# Fitting a minibinder to a patch of tyrosines and charges

Tyrosine rings offer a binder broad surfaces to lean against, but nearby charges complicate the job, because a side chain that attracts one neighbor may repel the next. This site, on a predicted acetyltransferase from Eubacteriales, mixes tyrosines and an isoleucine with glutamates and an arginine. All the structures here were predicted, and every verdict on binding was computed from their interfaces rather than measured.

Target sequence: MIKLEQLSIKDDYKVYEMLQRIGSCENEFKNTAHGISYEEYLEWLKIQDDWSRGENLPKDYVPQTIFWLFDDDVPVGFGKIRHRLTNYSREIGGNIGYAIDPYYRGKGYATKLLALLIDKAKELKVNEILLSVEKYNPASKNVIEKNGGKMISENEYRWYFSFD

Starting binder: QHAVNVEKVRRAARPLVDEADRLLKRNGGELTLKEKGSLHRAAILMYYQNPELQSVPLEEFKRIFRAEIDRAAARYQ

A model of the two together, with the target as the first chain:
Amino acid sequence: MIKLEQLSIKDDYKVYEMLQRIGSCENEFKNTAHGISYEEYLEWLKIQDDWSRGENLPKDYVPQTIFWLFDDDVPVGFGKIRHRLTNYSREIGGNIGYAIDPYYRGKGYATKLLALLIDKAKELKVNEILLSVEKYNPASKNVIEKNGGKMISENEYRWYFSFD
Amino acid sequence: QHAVNVEKVRRAARPLVDEADRLLKRNGGELTLKEKGSLHRAAILMYYQNPELQSVPLEEFKRIFRAEIDRAAARYQ
Repeated sequence: MIKLEQLSIKDDYKVYEMLQRIGSCENEFKNTAHGISYEEYLEWLKIQDDWSRGENLPKDYVPQTIFWLFDDDVPVGFGKIRHRLTNYSREIGGNIGYAIDPYYRGKGYATKLLALLIDKAKELKVNEILLSVEKYNPASKNVIEKNGGKMISENEYRWYFSFD
Repeated sequence: QHAVNVEKVRRAARPLVDEADRLLKRNGGELTLKEKGSLHRAAILMYYQNPELQSVPLEEFKRIFRAEIDRAAARYQ
């Protein structure tokens, strides 16, 4: 059964291991848990949990929520939803980012993950869902289009998509 | 006003143009699409982190920055 689970302070070692396999910045998506110790990961979970409620946010951050993609008991990827767009995130990154564990790439998980993240964004009452993709990355463009994203603009470097 | 905006952007963009020069030298006169995208992302971040740059409309800033990168590339030809 494929499902999303919201990041919890009780998340276990399997999630930590996945986060070590996903690089620190893949396809513009930052994984700030890459390369930290397990003890640091436990603290990182508390910080991310706070940010999901808008607590202890760094200056100019908006609330953001992390979700794990599970196939049964196995974490195979993760995504992040920013609850609001900023001027910066309209230009770079949008509201939703995601990455798939290298062990599980090429199996259609990215398309499913984005579909589930879009549903979660609507549940969080995100009023505008915007994603952007650098043009060197047509695989990510394909994932967005498979999920019904509509191209609303582009420049020399990026395509911009809306899901409203 | 445009000439003032060009000088403002050129001054602020110097570190990014220097990075572009290093990449051009390493690559034999070319930037990859990924490298261009990375420079674009850095420029947008710089724009929003520096309130004084925000007196320049974003689209004009993008055009000026793009022209500075193109000038760097032309020097390698």

The 77-residue binder met the target through its second and fourth helices. Each round altered the best design so far, called the parent sequence, and was compared with it.

## Round 1: R41->D

The swap R41->D was computed to be strongly unfavorable. In the binder's second helix, R41 had touched target I92 and formed a salt bridge with E134, despite the like charge of target R158 nearby. Aspartate shortened the side chain and reversed its charge, and no reliable complex emerged to show the consequences.

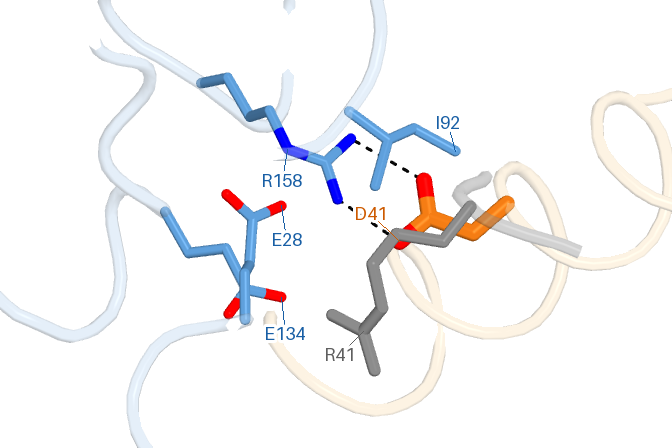
R41->D near target E28, I92, E134 and R158, with the old side chain gray, the new one orange and target residues blue. Dashes in these pictures mark polar contacts in a single prediction; some don't hold up in repeat predictions, and the text doesn't count them.

## Round 2: L45->K

Making L45->K was also computed to be highly unfavorable. Binder L45, one helical turn along, had rested against target Y88. A charged tip may suit that ring less well than leucine does, though the variant could not be placed with confidence.

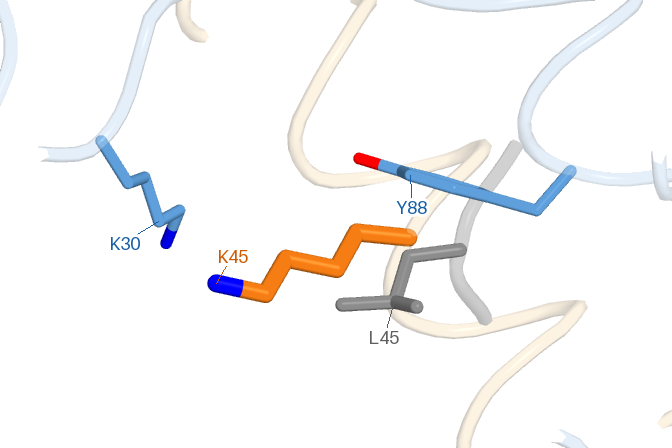
L45->K beside target K30 and Y88.

## Round 3: K34->E and R66->L

Together, K34->E and R66->L were computed to be unfavorable. Binder position 34 kept its contact with target Y136, but leucine at 66, in the fourth helix, gave up the salt bridge to target E156. That loss is a plausible cause, even though binder K36 picked up a bridge to the same glutamate.

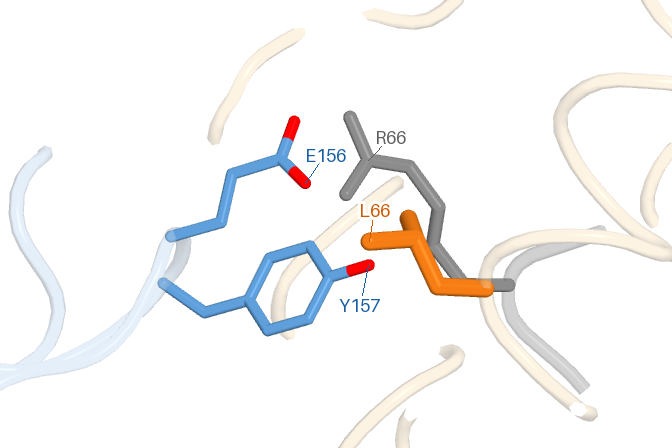
R66->L beside target E156 and Y157.

## Round 4: L58->N

L58->N was computed to be favorable. Leucine in the fourth helix had merely leaned on target E91, whereas asparagine hydrogen-bonded to it, as did binder Y48. Polar partners probably suited the carboxylate better than a hydrocarbon did. N58 entered the parent sequence.

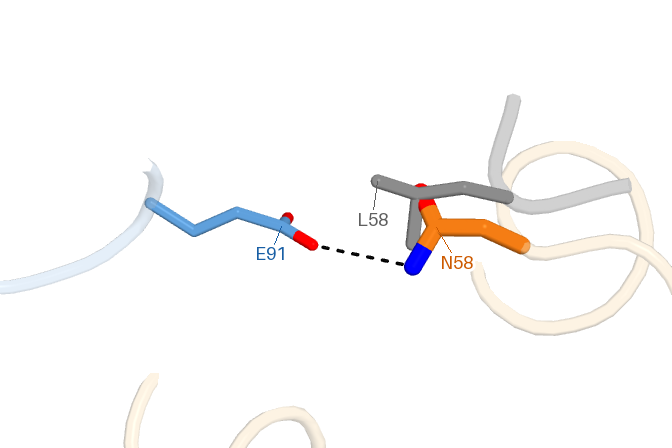
L58->N beside target E91.

## Round 5: K36->R and R41->S

The pair K36->R and R41->S came out as strongly unfavorable in the computation. Binder K36 had lain against target Y157, while R41 now bridged to both target E28 and E134. Serine could not form those bridges, but with no trustworthy pose, neither swap could be singled out.

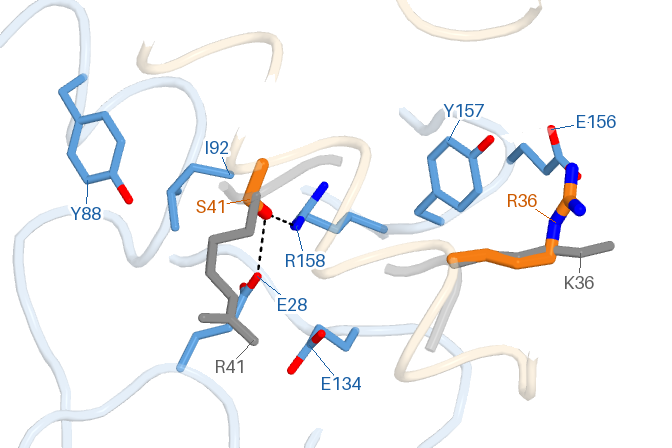
K36->R and R41->S near target E28, I92, E134, Y157 and R158.

## Round 6: G37->S

With G37->S, the computed effect was favorable. Glycine in the second helix had only grazed the target. Serine hydrogen-bonded to target E134 and nestled against Y136 and Y157, suggesting that it filled a small gap. S37 was carried forward.

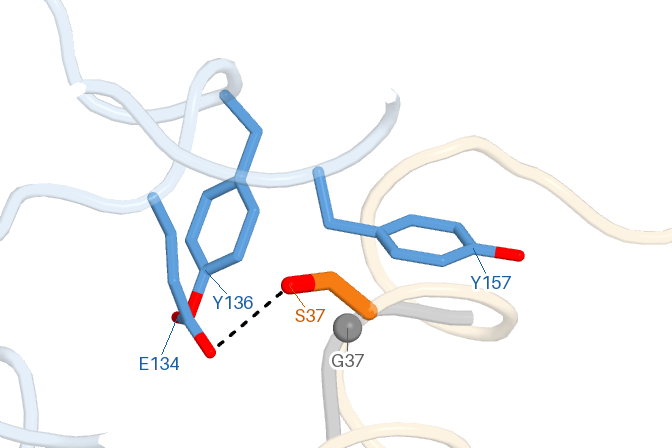
G37->S among target E134, Y136 and Y157.

## Round 7: L45->K

On the updated parent sequence, L45->K was computed to be unfavorable. Lysine still reached target Y88, but brought its positive charge close to target K30. Binder Y48 lost its hydrogen bond to target E91, and new contacts from binder V6, R10 and V17 apparently did not compensate.

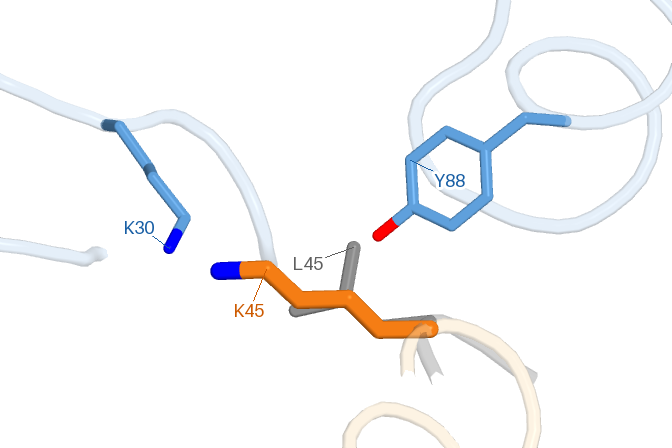
L45->K near target K30 and Y88.

## Round 8: K36->A and K62->L

Combining K36->A with K62->L was computed to be roughly neutral. Alanine kept the contact with target Y157, while leucine lost the salt bridge to target E91. Hydrogen bonds from binder S37 and H40 to target R158 appeared and may have offset that loss. The parent sequence stayed as it was.

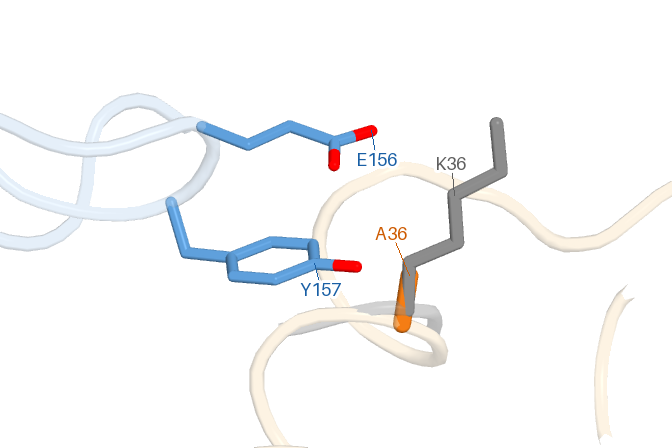
K36->A beside target E156 and Y157.

## Round 9: I44->D

Computation marked I44->D as very unfavorable. Binder I44 had sat among target Y88, E91 and I92, in the middle of the contact surface. No dependable pose was found, but replacing a hydrophobic side chain with an acid next to a glutamate would be expected to cost both packing and electrostatic fit.

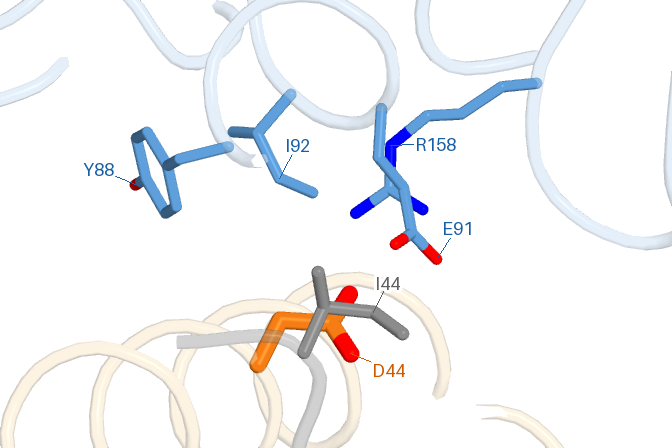
I44->D among target Y88, E91, I92 and R158.

## Round 10: Y48->L and R66->H

Y48->L with R66->H was computed to be sharply unfavorable. Leucine still touched target N87 and Y88 but lost tyrosine's hydrogen bond to E91. Histidine traded the salt bridge with target E156 for hydrogen bonds to E156 and Y157. Binder I44 also slipped off target Y88 and I92, so the damage may have been spread across the interface.

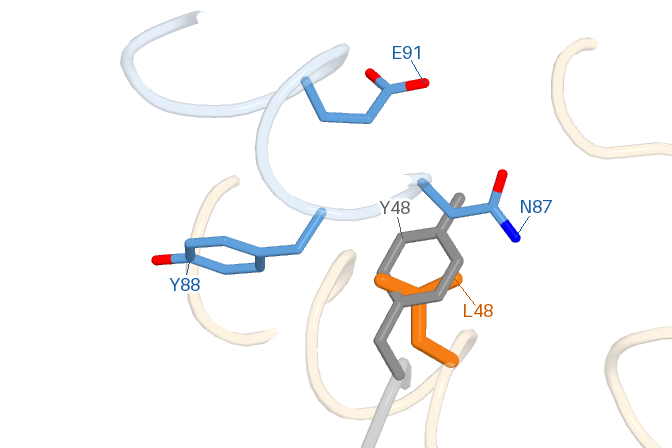
Y48->L beside target N87, Y88 and E91.

## Round 11: A72->V

A72->V was computed to make little difference. Neither side chain at this fourth-helix position made steady contact with the target, and alanine was retained.

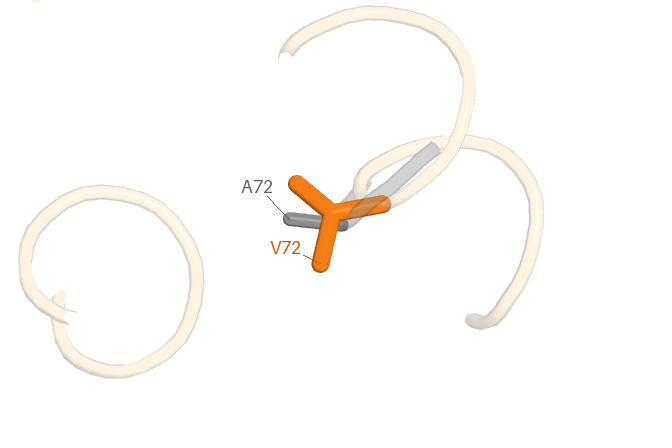
A72->V, with no target residue close enough to draw.

## Round 12: R41->Y

For R41->Y, the computed result was strongly unfavorable. Binder R41 had touched target I92 and bridged to E28 and E134. A bulky, neutral ring may have fitted poorly among these charges, but the predicted pose was too uncertain to tell.

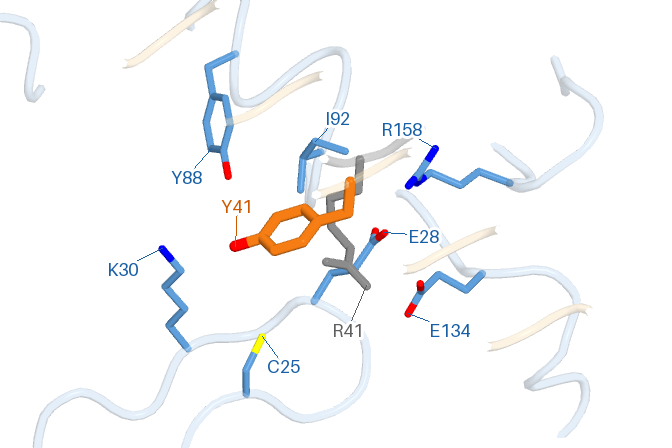
R41->Y near target E28, I92, E134 and R158.

## Round 13: E30->K

E30->K was computed to be essentially neutral. This binder loop position had no lasting target contact with either charge, so the indifference made sense. The swap was not kept.

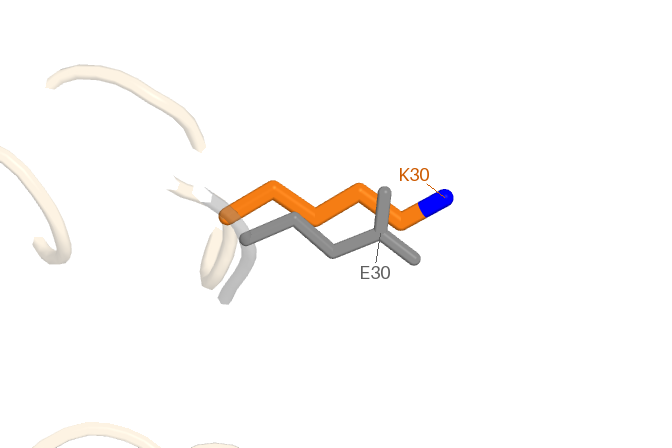
E30->K, with no target residue near enough to show.

## Round 14: K36->A and R41->D

Paired, K36->A and R41->D were computed to be favorable. Aspartate kept the contact with target I92 and formed a salt bridge with R158, which arginine would have repelled. In exchange, it gave up the bridges to target E28 and E134 and sat near E134's like charge. Binder S37 lost its hydrogen bond to E134, while A36 stayed against target Y157 and binder L33 reached that ring too.

R41->D alone had been strongly unfavorable in round 1, so context evidently mattered. A36, S37 or N58 might have made the difference, and no variant separated them. Both swaps joined the parent sequence.

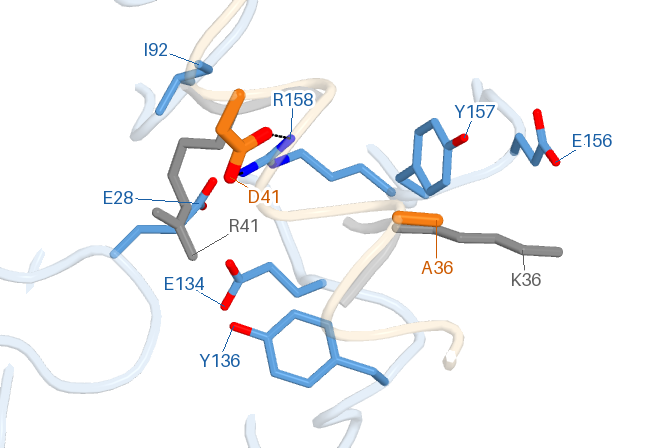
K36->A and R41->D near target I92, E134, Y157 and R158.

## Round 15: K62->E

The computed effect of K62->E was heavily unfavorable. Binder K62's salt bridge with target E91 became a meeting of negative charges. Since neutral leucine had been tolerated there alongside K36->A, repulsion probably mattered more than the missing bridge.

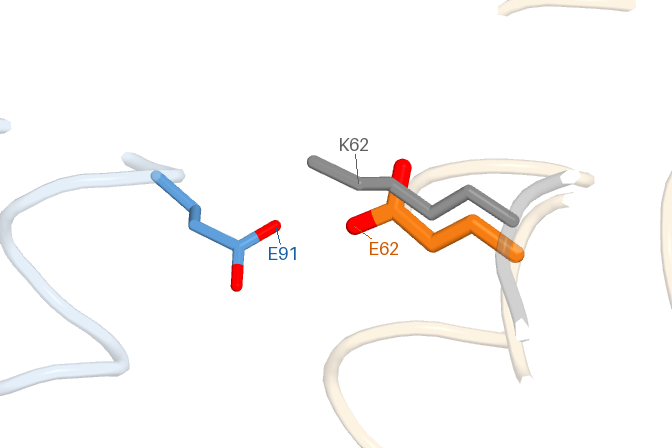
K62->E beside target E91.

## Round 16: R66->Y

R66->Y was computed to be unfavorable. Tyrosine only brushed target Y157 and could not replace the binder's salt bridge to E156. Every variant lacking R66 had fallen behind, and this lone swap gave the clearest evidence for its value.

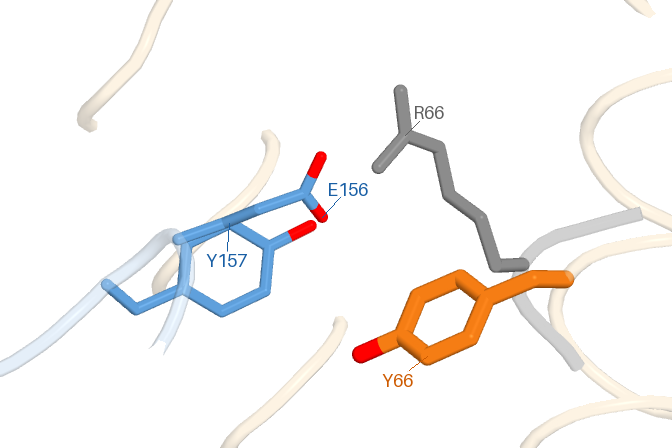
R66->Y beside target E156 and Y157.

## Round 17: A36->I and S37->A

Taken together, A36->I and S37->A were computed to be very unfavorable. Binder A36 had touched target Y157, and S37 both Y136 and Y157. Branched isoleucine might have crowded the site, or the serine hydroxyl might have been missed. Without a credible pose, the cause remained open.

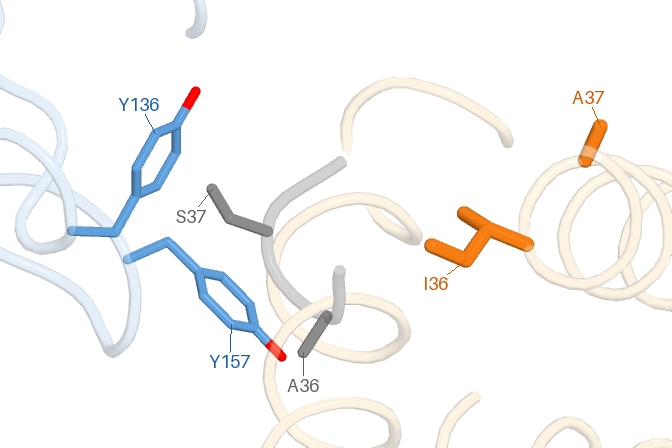
A36->I and S37->A near target Y136 and Y157, with the variant laid onto the earlier design's pose.

## Round 18: D41->E and Y48->A

D41->E plus Y48->A was computed to be markedly unfavorable. The longer acid bridged to target K30 instead of R158 and lay near both E28 and E134. Alanine kept touching target Y88 but lost N87 and E91. Either swap could have been costly, and fresh hydrogen bonds from binder S37 to target E134 and R158 did not rescue the pair.

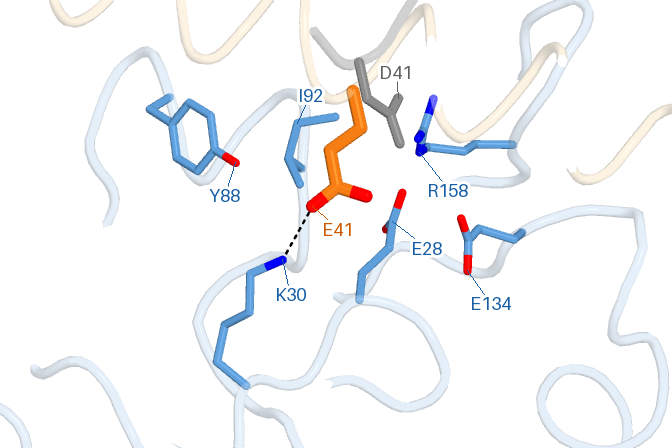
D41->E near target E28, K30, I92, E134 and R158.

## What this target wants

The best design came from round 14 and carried K36->A, G37->S, R41->D and L58->N. Its interface was confidently modelled, and its predicted binding was far better than the starting binder's.

Final binder: QHAVNVEKVRRAARPLVDEADRLLKRNGGELTLKEASSLHDAAILMYYQNPELQSVPNEEFKRIFRAEIDRAAARYQ

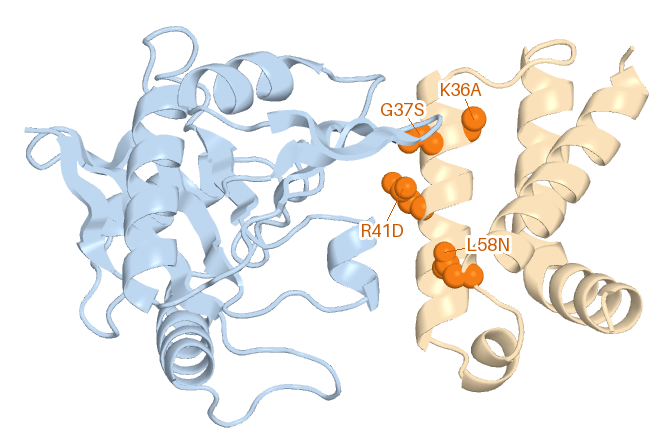
The final complex, with the target pale blue, the binder pale orange and side chains that differ from the start as orange spheres.

The predictions favored a second helix with hydrophobic I44 against target Y88 and I92, L45 against Y88, and Y48 offering both a ring and a hydrogen bond to target E91. At its other end, binder L33, K34, A36, S37 and H40 covered target Y136 and Y157, with serine preferred over glycine at 37. Binder position 41 did best with a charge matched to a neighbor: arginine for target E134 or, in the later context with A36, aspartate for target R158.

On the fourth helix, the predictions favored a hydrogen-bond donor at 58 and a non-acidic residue at 62, both facing target E91, along with arginine at 66 for target E156. They argued against acids at binder positions 44 and 62, lysine at 45 and tyrosine at 41 or 66, and for caution in shrinking Y48.